The target is a DUF2283 domain-containing protein.

Target sequence: MEGLKNLVVEDLSKLWIEYDRNTDTLYINFGEGEPDESVLIGDNVIANIREGRLISIIVTDFSRLAGL

Starting nanobody (VHH), numbered sequentially rather than by an antibody scheme: EVQLVESGGGLVQPGGSLRLSCAASGVISNIYAMGWFRQAPGKGREFVATHGRVGGGSRTNYADSVKGRFTISRDNAGNSVYLQMNSLRAEDTAVYYCLFLGPREGGPSGSALYWGQGTQVTVSS

The two are predicted to dock like this:
């Protein structure tokens, strides 16, 4: 994923991961706050960015990607 | 609780047009992005269009398969998103879901992607 290259995660204590089976969506959270930029990578990955830092990733259609 | 309600789907002949609407309800403090995905039988959900923040402004994106035919728009109040679908083809037949990206309501702090229930679009002679 080109949008995530060389990004820095400074505080892993805010890391949480959740899979929502009803929507087949994986949430990966690294930080807090409101994103000032949201980038769609390919057709199904959303990277949320605030002040140049990756704060979360949302993966739609996750079971298809994971071979589930 | 946040709820998304789609409308405007239906049966249309090839070459025809439909306008989908989606309204968000409930307690929504801010919406970062809205968009449309679709799902044909036996397939995963496919990206169609998004309207959302890029830096200090906004940006629309479209799947290659719909560029030039579909237009996403959002009302000024920010609680509704629309998809104008022109020059419809049989391969556009699918359930269309609206979505929005906003603050997670309840649970850990972060963002969430909220999905609607879907509206059927059928393009057939």

All structures and binding outcomes described here come from computation, not experiment.

Round 1 introduces Val54Tyr in CDR2 and Leu101Lys in CDR3 of the binder; predicted affinity decreases relative to the starting design. Neither molecule can be placed reliably on the target, so contacts cannot explain the difference. The starting design remains the running best.

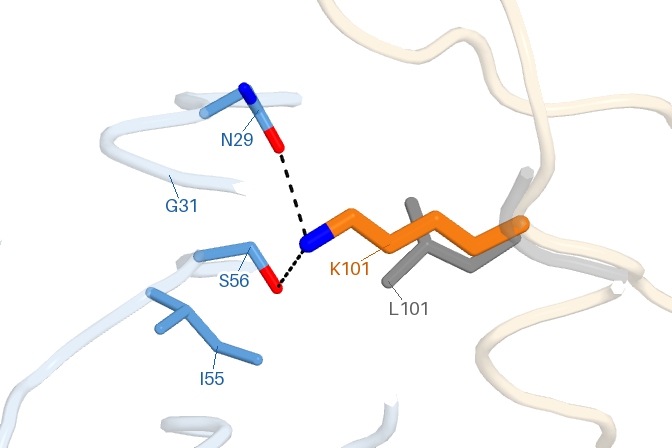
Leu101Lys near target Asn29, Ile55 and Ser56, with the old binder laid onto the new pose (old side chain gray, new side chain orange, target residues blue). Dashes in these pictures mark polar contacts in a single prediction; only those that persist from model to model count as bonds in the text.

In round 2, after Val54Arg and Gly55Arg in CDR2, predicted binding improves. The binder now adopts a defined pose, in which Arg54 lies against target Glu37 while Arg55 forms a salt bridge with target Asp36 and contacts Glu51. Long, positively charged side chains plausibly suit this acidic patch. Both mutations are carried forward.

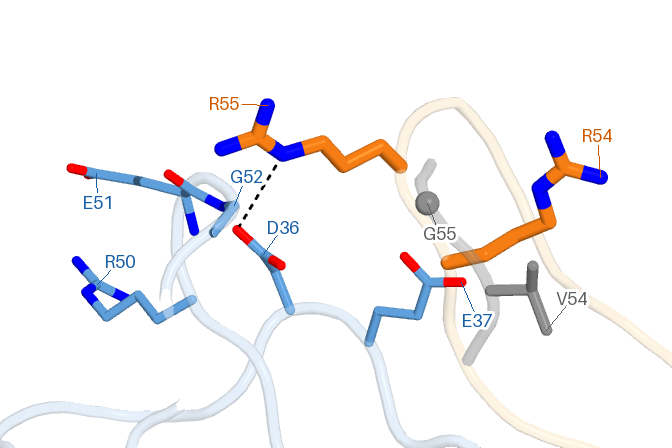
Val54Arg and Gly55Arg beside target Asp36, Glu37 and Glu51.

In round 3, Tyr32Met in CDR1 and Ser111Tyr in CDR3 produce weaker predicted binding. Beforehand, Tyr32 rests on target Glu34 and Pro35, and Ser111 only grazes target Tyr27, Pro35, Asn48 and Ile58. The variant has no dependable pose, leaving the roles of the new side chains unknown. The round 2 design stays the running best.

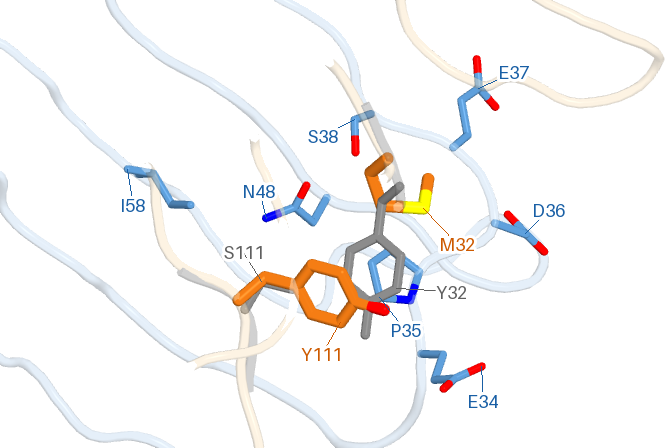
Tyr32Met and Ser111Tyr with target Glu34 to Ser38, Asn48 and Ile58.

The round 4 variant, combining Tyr32Met, Ala33Met, Ser111Tyr and Leu113Pro, is modelled as a much stronger binder. In CDR1, Met32 stretches along target Pro35 to Ser38, and Met33 reaches target Ser38, Val39 and Leu40, whereas alanine made no consistent contact. Tyr111 covers target Glu34 and Pro35 and hydrogen-bonds to the glutamate. Pro113 gives up leucine's backbone hydrogen bond to target Tyr27 and its contact with Ile46, sitting against Thr25, Tyr27, Ile58 and Thr60.

Elsewhere, binder Arg53 trades its bonds to target Glu34 and Pro35 for a main-chain hydrogen bond with Ser38, and binder Asn30 loses its hydrogen bond to Glu34. Binder Arg55 and Leu101 gain packing against target Asp36 and Ile46, respectively. Because only Ala33Met and Leu113Pro distinguish this variant from round 3, one or both make the difference, perhaps by fitting the target's strands more closely. The design with all four mutations becomes the running best.

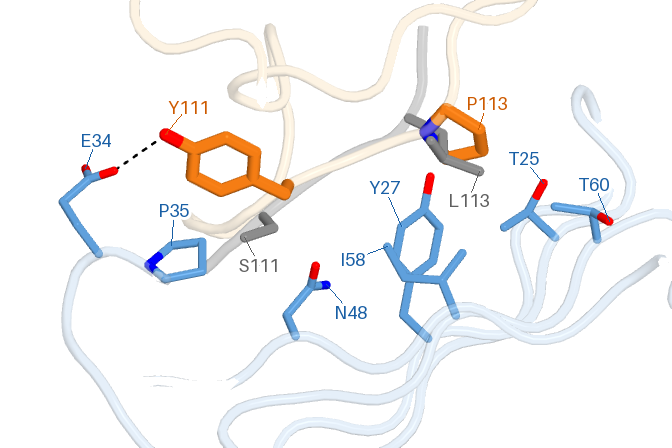
Leu113Pro and Ser111Tyr with target Thr25, Tyr27, Glu34, Pro35, Ile58 and Thr60.

With Arg55Gly and Tyr111Ser in round 5, predicted binding suffers greatly. Arg55 holds target Asp36 through a salt bridge, packing and a main-chain hydrogen bond, whereas glycine scarcely reaches it. Ser111 lacks the tyrosine's hydrogen bond to target Glu34 and only brushes the surface. Binder Met32 and Arg53 also lose their contacts with target Ser38, suggesting that this whole stretch loosens. Neither reversion is kept.

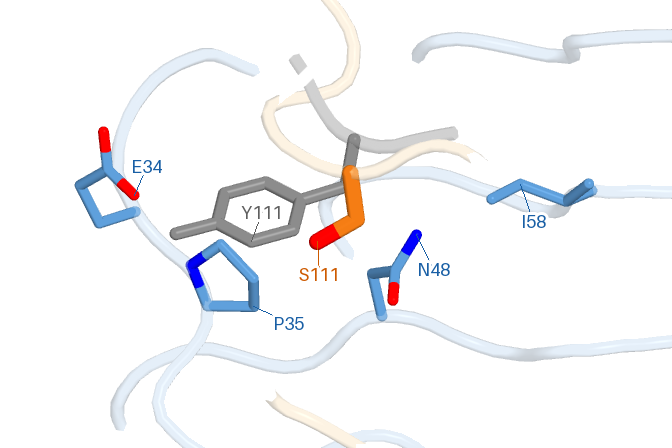
Tyr111Ser beside target Glu34, Pro35, Asn48 and Ile58.

Round 6 places Arg54Val and Arg55Gly on the binder; computed affinity falls far below that of the running best. Val54 still contacts target Glu37, but Gly55 again forfeits the hold on target Asp36. Despite some new contacts, binder Met33, Phe47 and Leu101 lose interactions with target Leu40, Asp43 and Ile46, respectively. The mutation shared with round 5, Arg55Gly, is the likelier cause, and the variant is dropped.

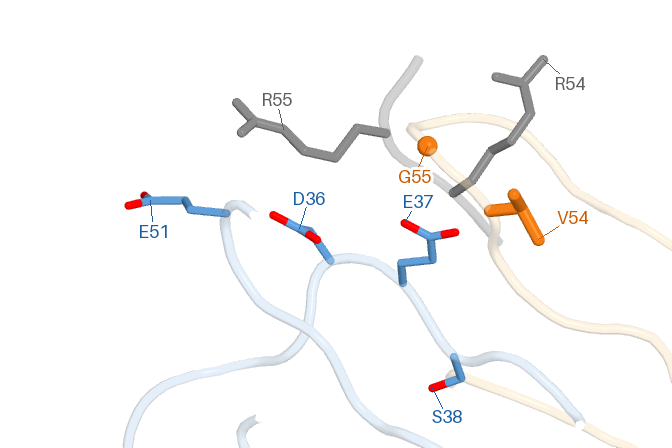
Arg54Val and Arg55Gly near target Asp36, Glu37, Ser38 and Glu51.

In round 7, after Arg104Lys, Ser109Thr, Tyr111Phe and Pro113Leu, all in CDR3, modelled binding deteriorates sharply. In the running best, Arg104 forms salt bridges with target Glu18 and Asp20 and leans on Tyr27, while Ser109 skims target Trp16. The variant cannot be positioned with confidence, so no single mutation can be blamed. Even conservative changes remove potentially useful chemistry: lysine lacks arginine's flat guanidinium group, and phenylalanine lacks tyrosine's hydroxyl. None of the mutations is retained.

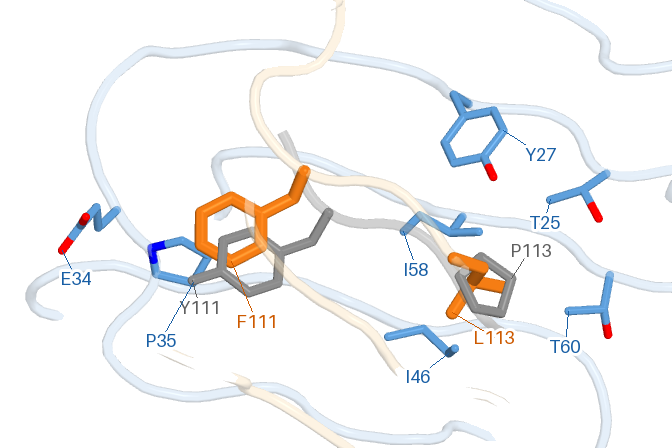
Pro113Leu and Tyr111Phe with target Thr25, Tyr27, Glu34, Pro35 and Ile58.

In round 8, Tyr111Arg and Ala112Arg yield much weaker predicted binding. Arg111 forms a salt bridge with target Glu34 and still touches Pro35, and Arg112 contacts target Tyr27 as alanine did. However, binder Arg53 loses its main-chain bond to target Ser38, and Pro113 leaves target Thr60. The arginines may disturb the surrounding fit by more than a new charge pair can repay. The running best is unchanged.

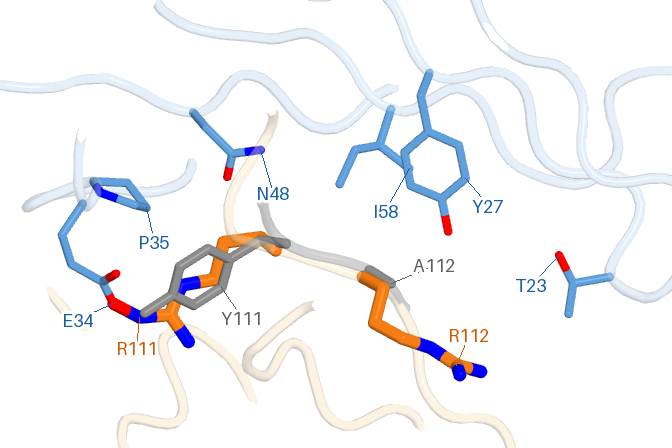
Tyr111Arg and Ala112Arg among target Tyr27, Glu34, Pro35 and Asn48.

Modelled with the target, the round 9 variant carrying Met33Ile, Arg54Ser, Ser109Glu and Pro113Ile is a weaker binder. The shorter, branched Ile33 touches target Ser38 and Ile46 but misses Val39 and Leu40. Ile113 behaves like the earlier leucine, making a backbone hydrogen bond to target Tyr27 and contacting Ile46 and Ile58, but not Thr25 or Thr60. Binder Leu101 also loses target Ile46. Ser54 still meets target Glu37 and Glu109 still only skims target Trp16, so the isoleucines seem the more probable cause. The variant is set aside.

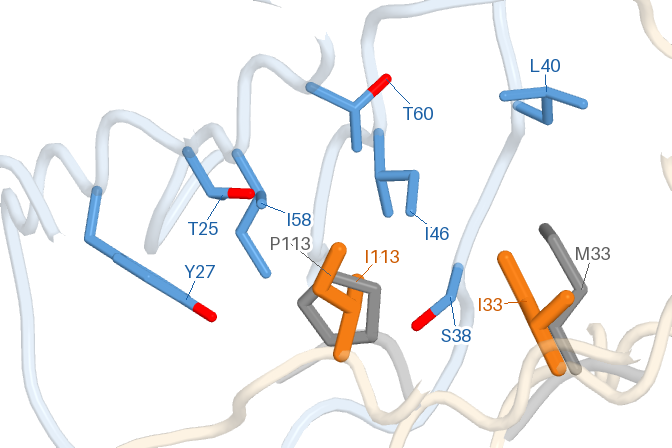
Pro113Ile and Met33Ile with target Tyr27, Ser38, Leu40, Ile46 and Ile58.

With Arg54Val and Tyr111Ser in round 10, predicted binding suffers. Valine preserves the contact with target Glu37, whereas serine cannot replace the tyrosine's hydrogen bond and ring packing at target Glu34 and Pro35, which probably explains the decline. Each mutation fares worse when paired with Arg55Gly in rounds 5 and 6, suggesting that Arg55 matters most among these positions. The round 4 design remains the running best.

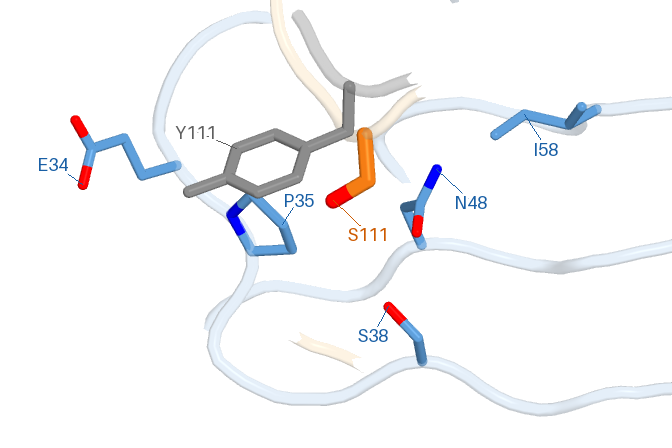
Tyr111Ser near target Glu34, Pro35, Ser38, Asn48 and Ile58.

Round 11 introduces Met33Gln and Arg55Tyr; expected affinity decreases steeply relative to the running best. No reliable pose emerges, so any explanation rests on the former contacts. Glutamine would bring a polar amide to the nonpolar target residues Val39 and Leu40, and tyrosine cannot form a salt bridge with target Asp36. Both mutations are discarded.

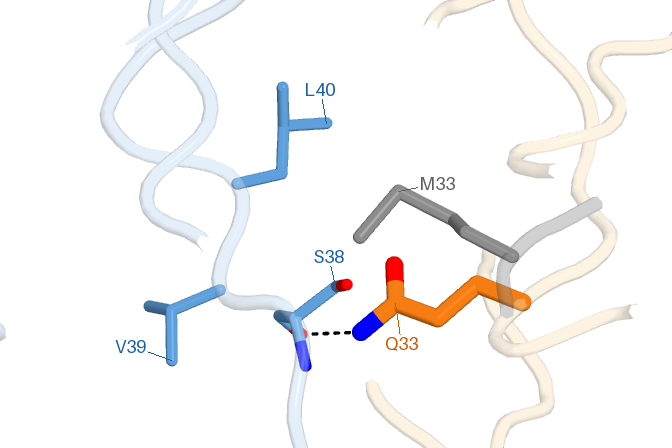
Met33Gln beside target Ser38, Val39 and Leu40.

In round 12, after Met32Asn and Arg53Thr, computed binding deteriorates greatly. Asn32 touches target Pro35 and hydrogen-bonds to its backbone, but no longer spans Asp36 to Ser38. Thr53 loses the main-chain bond to target Ser38 and finds no lasting partner. Binder Met33 loses target Val39 and Leu40, and the binder's framework residue Phe37 also leaves Leu40. New contacts with target Thr23, Glu37 and Ile46 apparently do not compensate, and the running best stands.

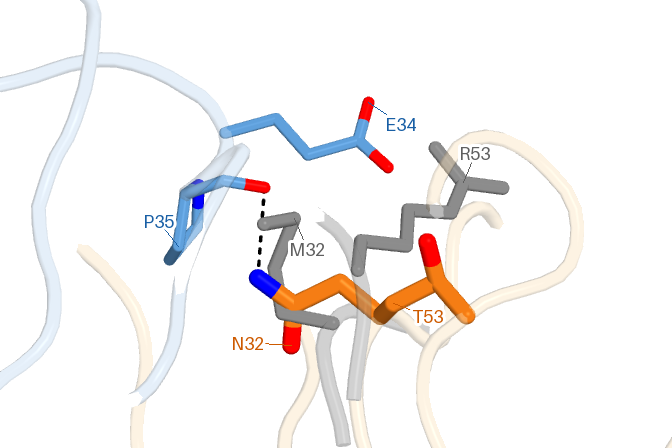
Met32Asn and Arg53Thr with target Glu34 and Pro35, the old binder laid onto the new pose.

In round 13, Arg104Leu and Tyr111His produce far weaker predicted binding. Uncharged Leu104 cannot pair with target Glu18 or Asp20 and makes no persistent contact. His111 keeps target Pro35 and gains a backbone hydrogen bond to Tyr27, but releases Glu34. Although binder Asn30 picks up that glutamate, binder Met32 loses target Ser38, and binder Met33 and Phe37 lose target Leu40. Either mutation could contribute, and neither is kept.

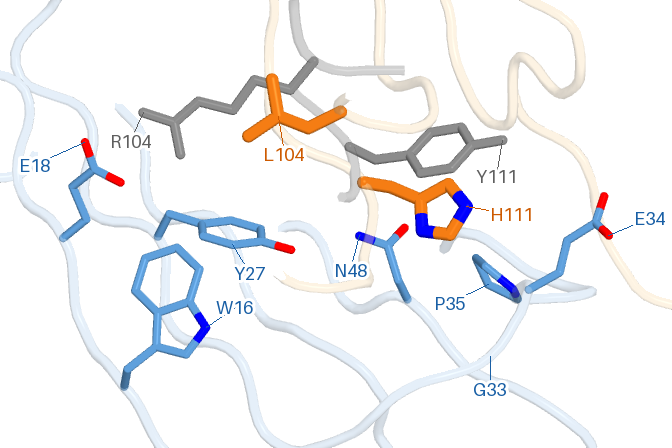
Tyr111His and Arg104Leu with target Trp16, Glu18, Tyr27, Glu34 and Pro35.

The round 14 variant, with Met32Asp and Arg55Asn, is modelled as a much weaker binder. Asp32 puts a negative charge next to target Glu34, and Asn55 makes only glancing contact with target Asp36. The pose shifts, with binder Met33 leaving target Val39 and Leu40 and binder Phe37 moving from target Leu40 to Ile46 and Thr60. Adding repulsion while removing a salt bridge probably works against this acidic stretch. The variant is not carried forward.

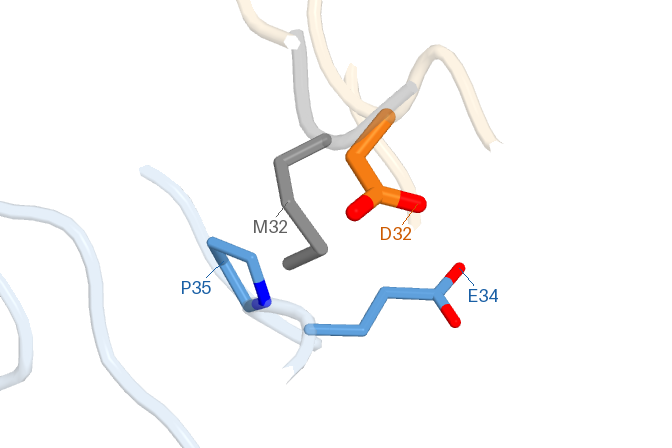
Met32Asp near target Glu34 and Pro35, with the old binder superimposed on the new pose.

With Arg104Ser and Tyr111Val in round 15, expected binding suffers heavily. Ser104 loses the salt bridges to target Glu18 and Asp20 and the packing against Tyr27. Val111 contacts target Pro35 and Asn48 and bonds through its backbone to Tyr27, but no longer engages Glu34. Binder Met32, Phe37 and Phe47 lose interactions with target Ser38, Leu40 and Asp43, respectively. The resemblance to round 13, despite different replacements, suggests that the cost lies in what is removed. The running best is retained.

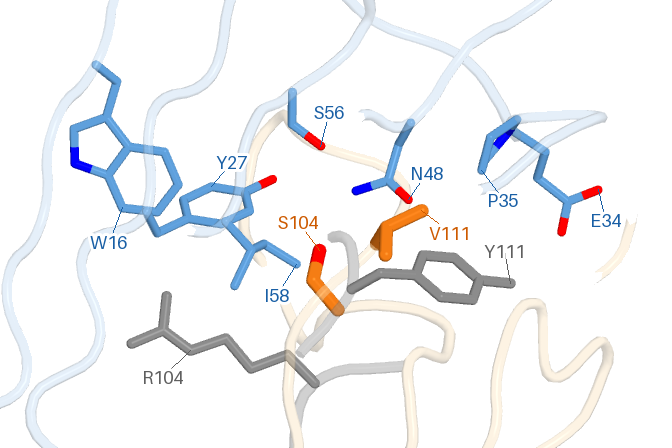
Tyr111Val and Arg104Ser with target Trp16, Tyr27, Glu34, Pro35 and Asn48.

Round 16 introduces Asn30Arg in CDR1 and Gly52Ala in CDR2; predicted affinity increases relative to the running best. Where Asn30 hardly reaches target Glu34, Arg30 forms a salt bridge with it and a hydrogen bond to the backbone of target Pro35. Ala52 lightly brushes target Ser38, whereas glycine had no stable contact, and binder Met33 gains target Ile46. The arginine is the more plausible source of the gain, although it is not tested alone. Both mutations are kept.

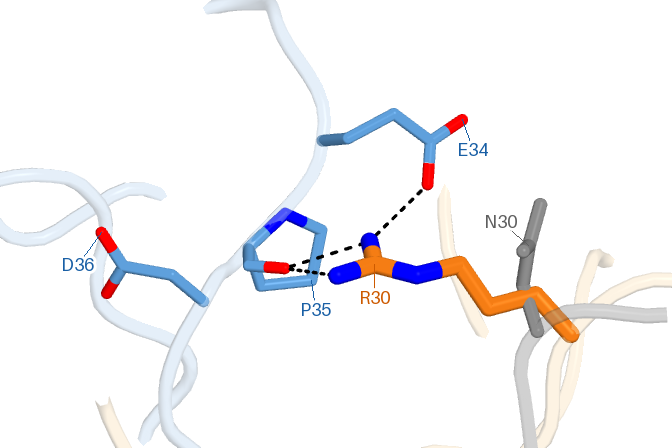
Asn30Arg beside target Glu34, Pro35 and Asp36.

The round 16 design is the best overall, with a confidently modelled interface and far stronger predicted binding than the start. It carries Asn30Arg, Tyr32Met, Ala33Met, Gly52Ala, Val54Arg, Gly55Arg, Ser111Tyr and Leu113Pro.

Final sequence: EVQLVESGGGLVQPGGSLRLSCAASGVISRIMMMGWFRQAPGKGREFVATHARRRGGSRTNYADSVKGRFTISRDNAGNSVYLQMNSLRAEDTAVYYCLFLGPREGGPSGYAPYWGQGTQVTVSS

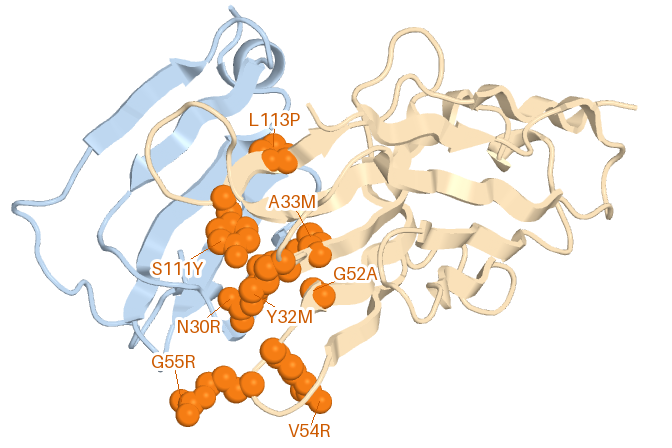
The final complex, with the target pale blue, the binder pale orange and side chains that differ from the start as orange spheres.

For this target, the predictions favor arginines placed where they can pair with acidic residues: binder Arg55 with target Asp36, Arg30 with Glu34, Arg104 with Glu18, and the unmutated Arg59 with Glu37. Binder position 54 seems less demanding, since arginine, valine and serine all contact target Glu37. Main-chain hydrogen bonds from binder positions 53 and 55 to target Ser38 and Asp36 accompany these charge pairs.

The predictions also favor close packing. Long, flexible, nonpolar methionines at binder positions 32 and 33 cover target Pro35 to Leu40, with the binder's framework Phe37 and Phe47 also meeting Leu40. In CDR3, Tyr111 offers a ring and a hydrogen bond at target Glu34 and Pro35, and compact Pro113 fits against target Thr25, Tyr27, Ile58 and Thr60.

Disfavored designs remove the arginine at binder position 55 or 104, put a short polar or acidic residue at 32 or a polar or branched one at 33, or replace Arg53, Tyr111 or Pro113. Extra positive charge at 111 and 112 is also disfavored, even with a new salt bridge. Because every round combines mutations, these preferences for individual positions remain inferences.